A tyrosine on one of the target's helices lay in the middle of this site, with leucine, valine and methionine side chains nearby and a lysine toward the edge. The target was a DUF4375 domain-containing protein from Henriciella, and the binder was a nanobody. Nothing was tested at the bench: all structures and effects on binding were a model's predictions.

Target sequence: MTDIFDIRFDPPVDPAGRTYRSVPINDPEFASRATKLSIHWEVNYWAGNNCFSGGRGQMLSILSELVHGYQATKQRSDFVLAPRGEELGRIEFREDGALFYDLYGTPPDKFVAHCEAAQVERRYQEAVSALYHRMLQYMGG

Starting nanobody: QVQLQESGGGLVQAGGSLRLSCAASGNISRIFVMGWYRQAPGKEREFVAAIPGNDLTLYADSVKGRFTISRDNAKNTVYLQMNSLKPEDTAVYYCASNVGQYWGQGTQVTVSS

Folding the sequences together gives this model.
Amino acid sequence: MTDIFDIRFDPPVDPAGRTYRSVPINDPEFASRATKLSIHWEVNYWAGNNCFSGGRGQMLSILSELVHGYQATKQRSDFVLAPRGEELGRIEFREDGALFYDLYGTPPDKFVAHCEAAQVERRYQEAVSALYHRMLQYMGG
Amino acid sequence: QVQLQESGGGLVQAGGSLRLSCAASGNISRIFVMGWYRQAPGKEREFVAAIPGNDLTLYADSVKGRFTISRDNAKNTVYLQMNSLKPEDTAVYYCASNVGQYWGQGTQVTVSS
Repeated sequence: MTDIFDIRFDPPVDPAGRTYRSVPINDPEFASRATKLSIHWEVNYWAGNNCFSGGRGQMLSILSELVHGYQATKQRSDFVLAPRGEELGRIEFREDGALFYDLYGTPPDKFVAHCEAAQVERRYQEAVSALYHRMLQYMGG
Repeated sequence: QVQLQESGGGLVQAGGSLRLSCAASGNISRIFVMGWYRQAPGKEREFVAAIPGNDLTLYADSVKGRFTISRDNAKNTVYLQMNSLKPEDTAVYYCASNVGQYWGQGTQVTVSS
């Protein structure tokens, strides 16, 4: 069975649009490039090939958002995605399903897709683990 | 400011068990995740376990199946239950919050052959 909901982290992009994917987070060159213009990591939420929500934040802020999304998903409580209000998405839970909306879409609050709520829960667990392990590289662990 | 205090370390024979505790105090509203790390003599500090949510746990491969992390939110305390201990588990164990933003002073665990 093919999962459609995904959470992706992109490394910071400097103002010239270059990616820093090959430079580890704890590398001094990465920190110098990433932080001097207040550039943040991007988190993006996908339904299949459609990115319907996302935003930028420092890694601790993104971790906090992911933990909140995981807890809301476990409780089947509707919630808004993405920090700082850049590309807001919304997840609604109905029975065992999760419905995804693009709050700033055309029309506003545009329905995007749906999947099993258990899939959303799994992806949040995986995203928390992936982000936590990347943060360990930064903190010297 | 957050303070973390570990307890429960000691000397134990291989195959034995210990339970570590880490009590958090101070500005605990800023804590999003708690975890355990360890540092053996002459080695770098390494990740052991973390608990970002009450039933969301992460473990290093070397301890999976033997160690269990848990949390008591009423006491602002996390625990590390360590079973089937091996000499390789000998280290100073540190409690940390927010992936190492705040650290405790550490507690010694020594596993004898």

Residues are numbered sequentially along each chain, not by an antibody scheme. At the start, the target's Tyr132 formed a hydrogen bond with binder Tyr37 and was surrounded by binder Val33, Phe47, Ala50, Leu58 and Val99.

## Positions 35 and 54

Mutating Gly35 to Lys in CDR1 and Asn54 to Thr in CDR2 gave a variant that ranked far lower than the start. The original residues had only grazed the target's Tyr132 and Gln71, respectively, yet the model could no longer place the binder reliably.

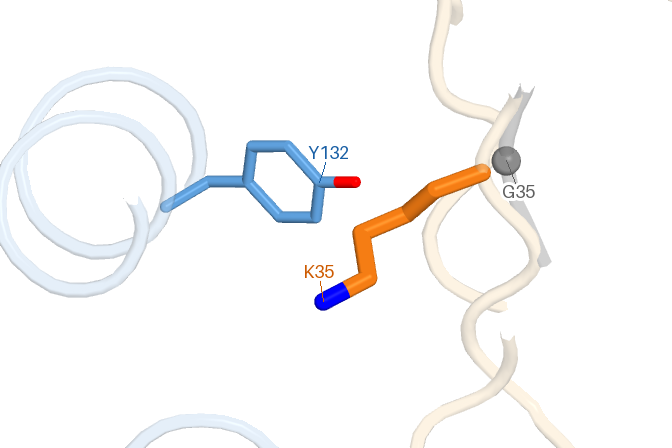
Gly35 to Lys is overlaid on the earlier pose beside target Tyr132, with the old residue gray, the new one orange and the target blue. Each close-up shows one of several predicted models, with close polar atoms joined by dashes; the text follows the consensus of the predictions, so the two can differ.

## Positions 35 and 58

Gly35 to Lys, paired with Leu58 to Phe in CDR2, was predicted to bind much more weakly than the start. Leu58 had rested against the target's Ser129 and Tyr132, and no dependable pose remained. Both variants shared Lys35, suggesting that a long, charged side chain fitted poorly beside that tyrosine.

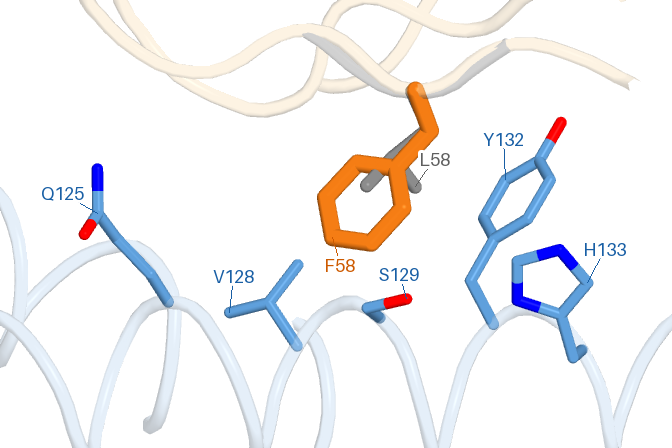
Leu58 to Phe is overlaid on the earlier pose near target Ser129, Tyr132 and His133.

## Positions 52 and 54

With Pro52 to Phe and Asn54 to His, both in CDR2, the variant ranked higher than the start and became the best design so far. Proline had reached only the target's Val128, whereas phenylalanine also met Leu63, Val67 and Tyr132. His54 just brushed target Gln71, so the ring's wider nonpolar contact was the likelier cause, though it was not isolated. Elsewhere, binder Leu58 gained target His133, while binder Val33 and Val99 lost target Tyr132 and Leu136, respectively.

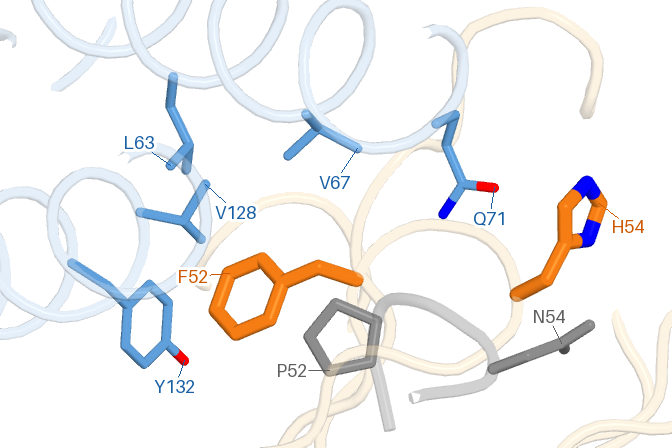
Pro52 to Phe and Asn54 to His are shown with target Leu63, Val67, Gln71, Val128 and Tyr132.

## Positions 53 and 55

Gly53 to Phe with Asp55 to Glu, in CDR2, was computed to be highly unfavorable against the best design so far. Gly53 had skimmed the target's Val67 and Gln71, and Asp55 had formed a salt bridge with its Lys74. The pose became uncertain although the charge was kept, perhaps through added bulk or lost glycine flexibility.

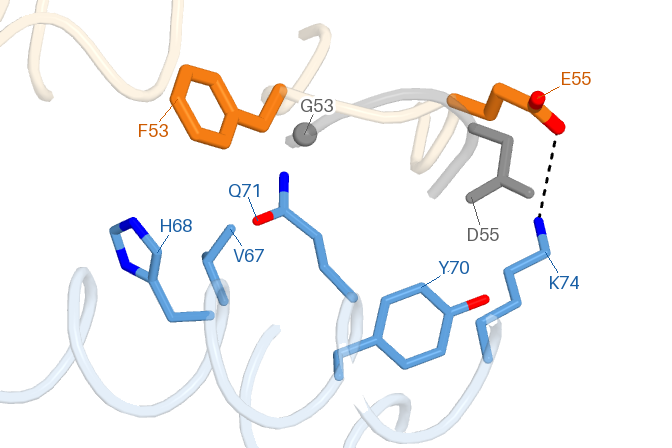
Gly53 to Phe and Asp55 to Glu appear with target Val67, Gln71 and Lys74.

## Positions 52 and 53

Phe52 to Ile and Gly53 to Asn made the nanobody far less likely to bind, by the model. No trustworthy pose emerged. Removing the ring from the target's Leu63, Val67, Val128 and Tyr132 may have contributed, as may replacing the adjacent glycine.

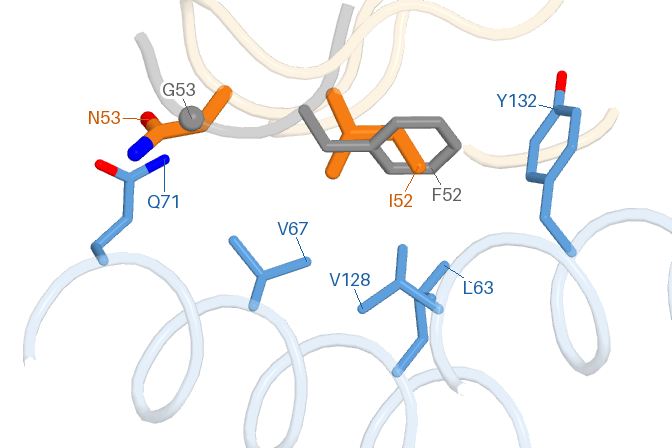
Phe52 to Ile and Gly53 to Asn are drawn with target Leu63, Val67, Gln71 and Tyr132.

## Positions 30 and 100

Arg30 to Ser in CDR1 with Gly100 to Trp in CDR3 was predicted to bind more tightly, and both mutations were carried forward. Position 30 had no lasting contact before or after. Gly100 had none either, but tryptophan lay against the target's Met135, Leu136 and Met139. Covering these nonpolar side chains with a broad ring plausibly explained the gain, although Ser30 could have contributed.

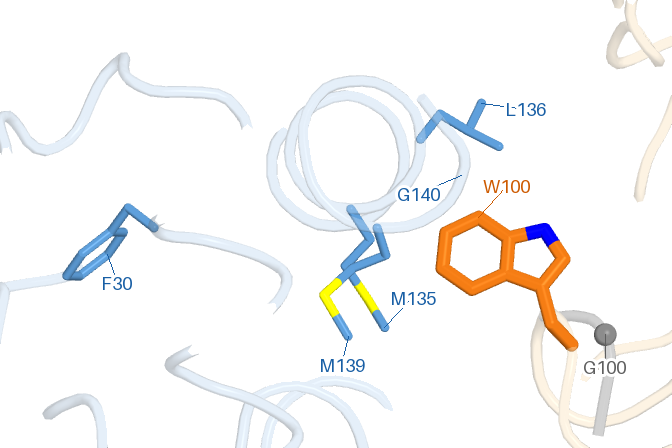
Gly100 to Trp is shown with target Phe30, Met135, Leu136 and Met139.

## Positions 50 and 101

Ala50 to Leu in CDR2 and Gln101 to Asp in CDR3 produced a variant far inferior by the score to the best design so far. Ala50 had sat against the target's Tyr132, while Gln101 had scarcely reached its Leu60. Leucine may have crowded the tyrosine, but there was no reliable pose to confirm this.

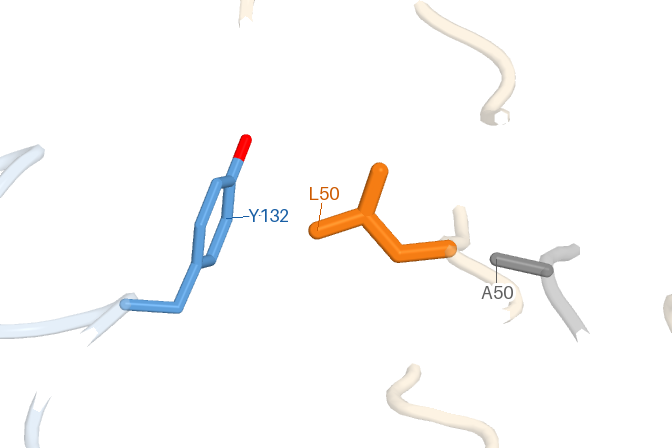
Ala50 to Leu appears beside target Tyr132.

## Positions 32 and 53

The variant carrying Phe32 to His in CDR1 and Gly53 to Lys ranked lower. Phe32 had covered the target's Leu60, Leu63, Ser64 and Val67, and the smaller, more polar histidine kept only Leu60. Lys53 just grazed target Val67. The binder shifted, gaining some contacts elsewhere, but its Asp55 lost a hydrogen bond to target Tyr70 and the salt bridge to Lys74.

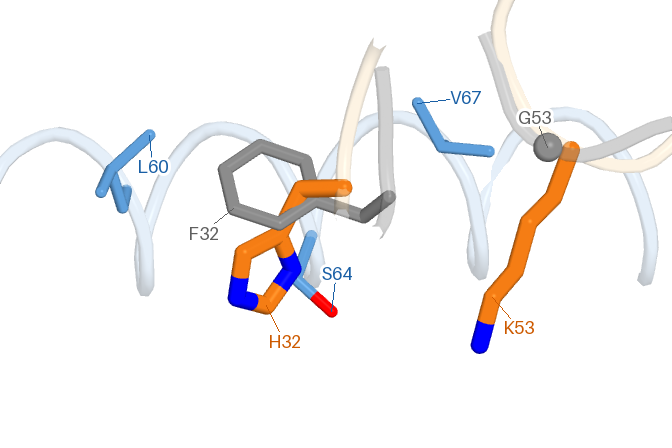
Phe32 to His and Gly53 to Lys are shown with target Leu60, Ser64 and Val67, the old binder overlaid on the new pose.

## Positions 52 and 55

Combining Phe52 to Trp with Asp55 to Lys was computed to be very unfavorable. The model found no convincing placement. Lys55 put a positive charge where an acid had paired with the target's Lys74, so repulsion was plausible, and tryptophan may also have been too large for the space phenylalanine occupied.

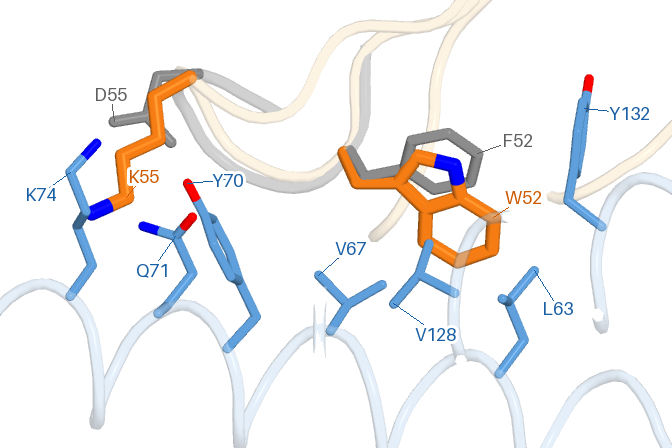
Phe52 to Trp and Asp55 to Lys are overlaid on the earlier pose near target Val67, Tyr70, Lys74 and Tyr132.

## Positions 52 and 99

After Phe52 to Asn and, in CDR3, Val99 to Ile, the nanobody was predicted to bind far more weakly. Val99 had contacted the target's Tyr132 and Met135, and the new pose was unresolved. Asparagine's polar amide seemed a poor substitute for a ring among nonpolar residues, though the larger Ile99 could also have mattered.

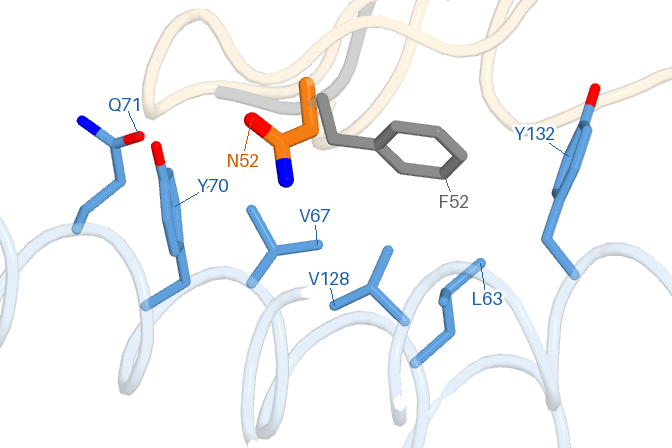
Phe52 to Asn is overlaid on the earlier pose among target Leu63, Val67, Val128 and Tyr132.

## Positions 52 and 56

Phe52 to Ile with Leu56 to Phe, in CDR2, was inferior by the score. Ile52 retained the target's Leu63, Val67 and Tyr132 but lost Val128. Phe56 met the same target residues as leucine had: Tyr70, Gln125 and Val128. Binder Phe32 also lost target Leu60, and binder Asp55 its polar links to target Tyr70 and Lys74, suggesting a looser fit overall.

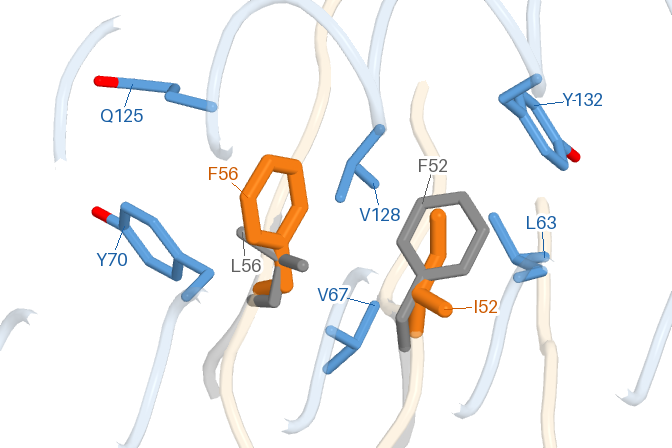
Phe52 to Ile and Leu56 to Phe appear with target Val67, Tyr70, Gln125 and Val128, the old binder overlaid on the new pose.

## Positions 50 and 52

Ala50 to Leu alongside Phe52 to Met ranked far lower. Both original residues had touched the target's Tyr132, and the variant could not be placed with confidence. This second loss with Leu50 supported crowding as an explanation, without separating it from the exchange of a rigid ring for flexible methionine.

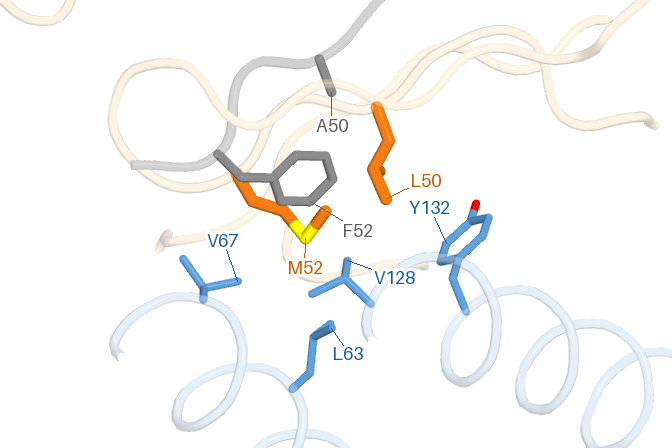
Ala50 to Leu and Phe52 to Met are drawn with target Leu63, Val67, Val128 and Tyr132.

## Positions 28 and 50

Ile28 to Val in CDR1 and Ala50 to Pro made the nanobody more likely to bind, by the model, and both joined the best design so far. Position 28 made no consistent contact with either side chain, and Pro50 sat against the target's Tyr132 as alanine had. The contacts did not explain the gain. Compact proline may have stiffened the backbone without crowding the tyrosine.

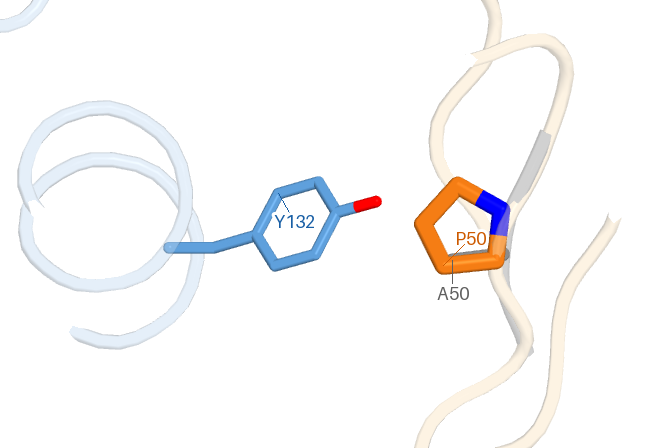
Ala50 to Pro is shown beside target Tyr132, the old binder overlaid on the new pose.

## Positions 52 and 99 again

Phe52 to Trp with Val99 to Ile was far inferior by the score to the best design so far. Both mutations enlarged side chains bordering the target's Tyr132, and no credible pose resulted. Overfilling was a reasonable inference, though either mutation could have been responsible.

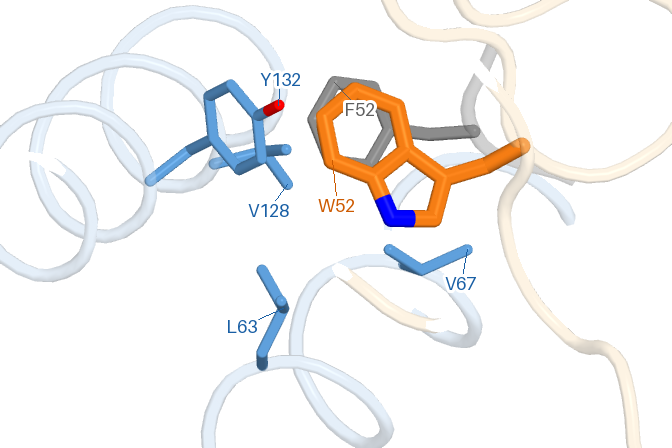
Phe52 to Trp appears among target Leu63, Val67, Val128 and Tyr132.

## Positions 52 and 100

A variant with Phe52 to Leu and Trp100 to Gly was predicted to bind much more weakly. Leu52 kept the target's Val67 and Val128 but lost Leu63 and Tyr132. Trp100 had by then been resting on the target's Leu37, Met135 and Met139, whereas glycine only brushed Met139. Thinner packing on both nonpolar patches probably accounted for the drop.

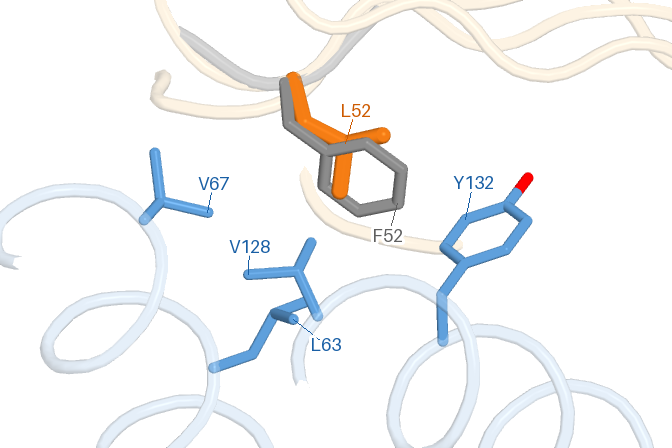
Phe52 to Leu is shown with target Leu63, Val67, Val128 and Tyr132.

## Positions 52 and 55 again

Phe52 to Ile together with Asp55 to Leu ranked far lower. The binder's placement became doubtful. Leucine could not form a salt bridge with the target's Lys74, which may have compounded the loss of the ring.

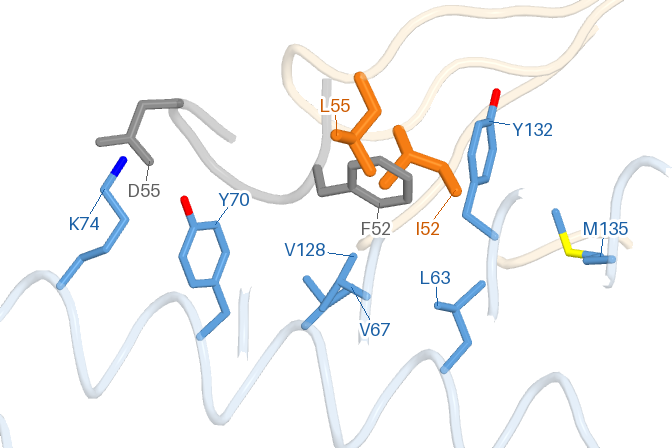
Phe52 to Ile and Asp55 to Leu are drawn with target Val67, Lys74, Val128 and Tyr132.

## The resulting design

The best design overall carried Ile28 to Val, Arg30 to Ser, Ala50 to Pro, Pro52 to Phe, Asn54 to His and Gly100 to Trp. It ranked far higher than the start, and its interface was predicted with confidence.

Final nanobody: QVQLQESGGGLVQAGGSLRLSCAASGNVSSIFVMGWYRQAPGKEREFVAPIFGHDLTLYADSVKGRFTISRDNAKNTVYLQMNSLKPEDTAVYYCASNVWQYWGQGTQVTVSS

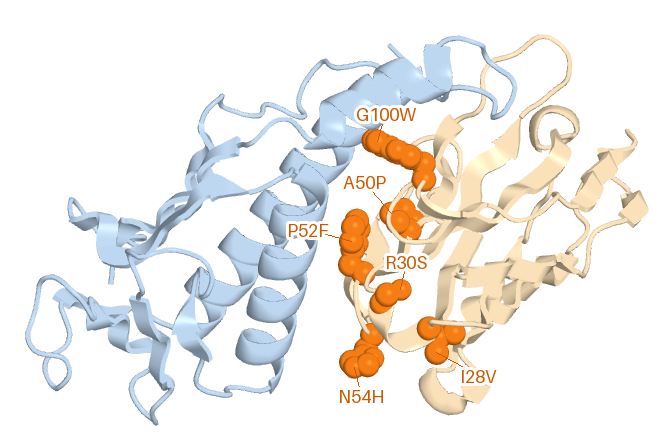
The final complex shows the target in pale blue, the binder in pale orange and side chains differing from the start as orange spheres.

## What the predictions favored

The predictions favored aromatic binder residues on the target's nonpolar patches: Phe32 over Leu60, Leu63 and Val67, Phe52 reaching from Leu63 and Val67 to Val128 and Tyr132, and Trp100 on Leu37, Met135 and Met139. Framework Trp103 added contact with target Ile25 and Met139.

Around target Tyr132, they favored the binder's hydrogen-bonding Tyr37 and a close nonpolar enclosure of Phe47, Pro50, Leu58 and Val99. Further out, binder Leu56 lay against target Tyr70 and Val128, Asp55 paired with target Lys74, and His54 formed a hydrogen bond with target Gln71 in the final model.

They disfavored binder variants with lysine at 35, leucine at 50 or isoleucine at 99, and every tested replacement of Phe52, Gly53 or Asp55. Because mutations always came in pairs, these cautions were best supported where a loss recurred with different partners, above all at position 52.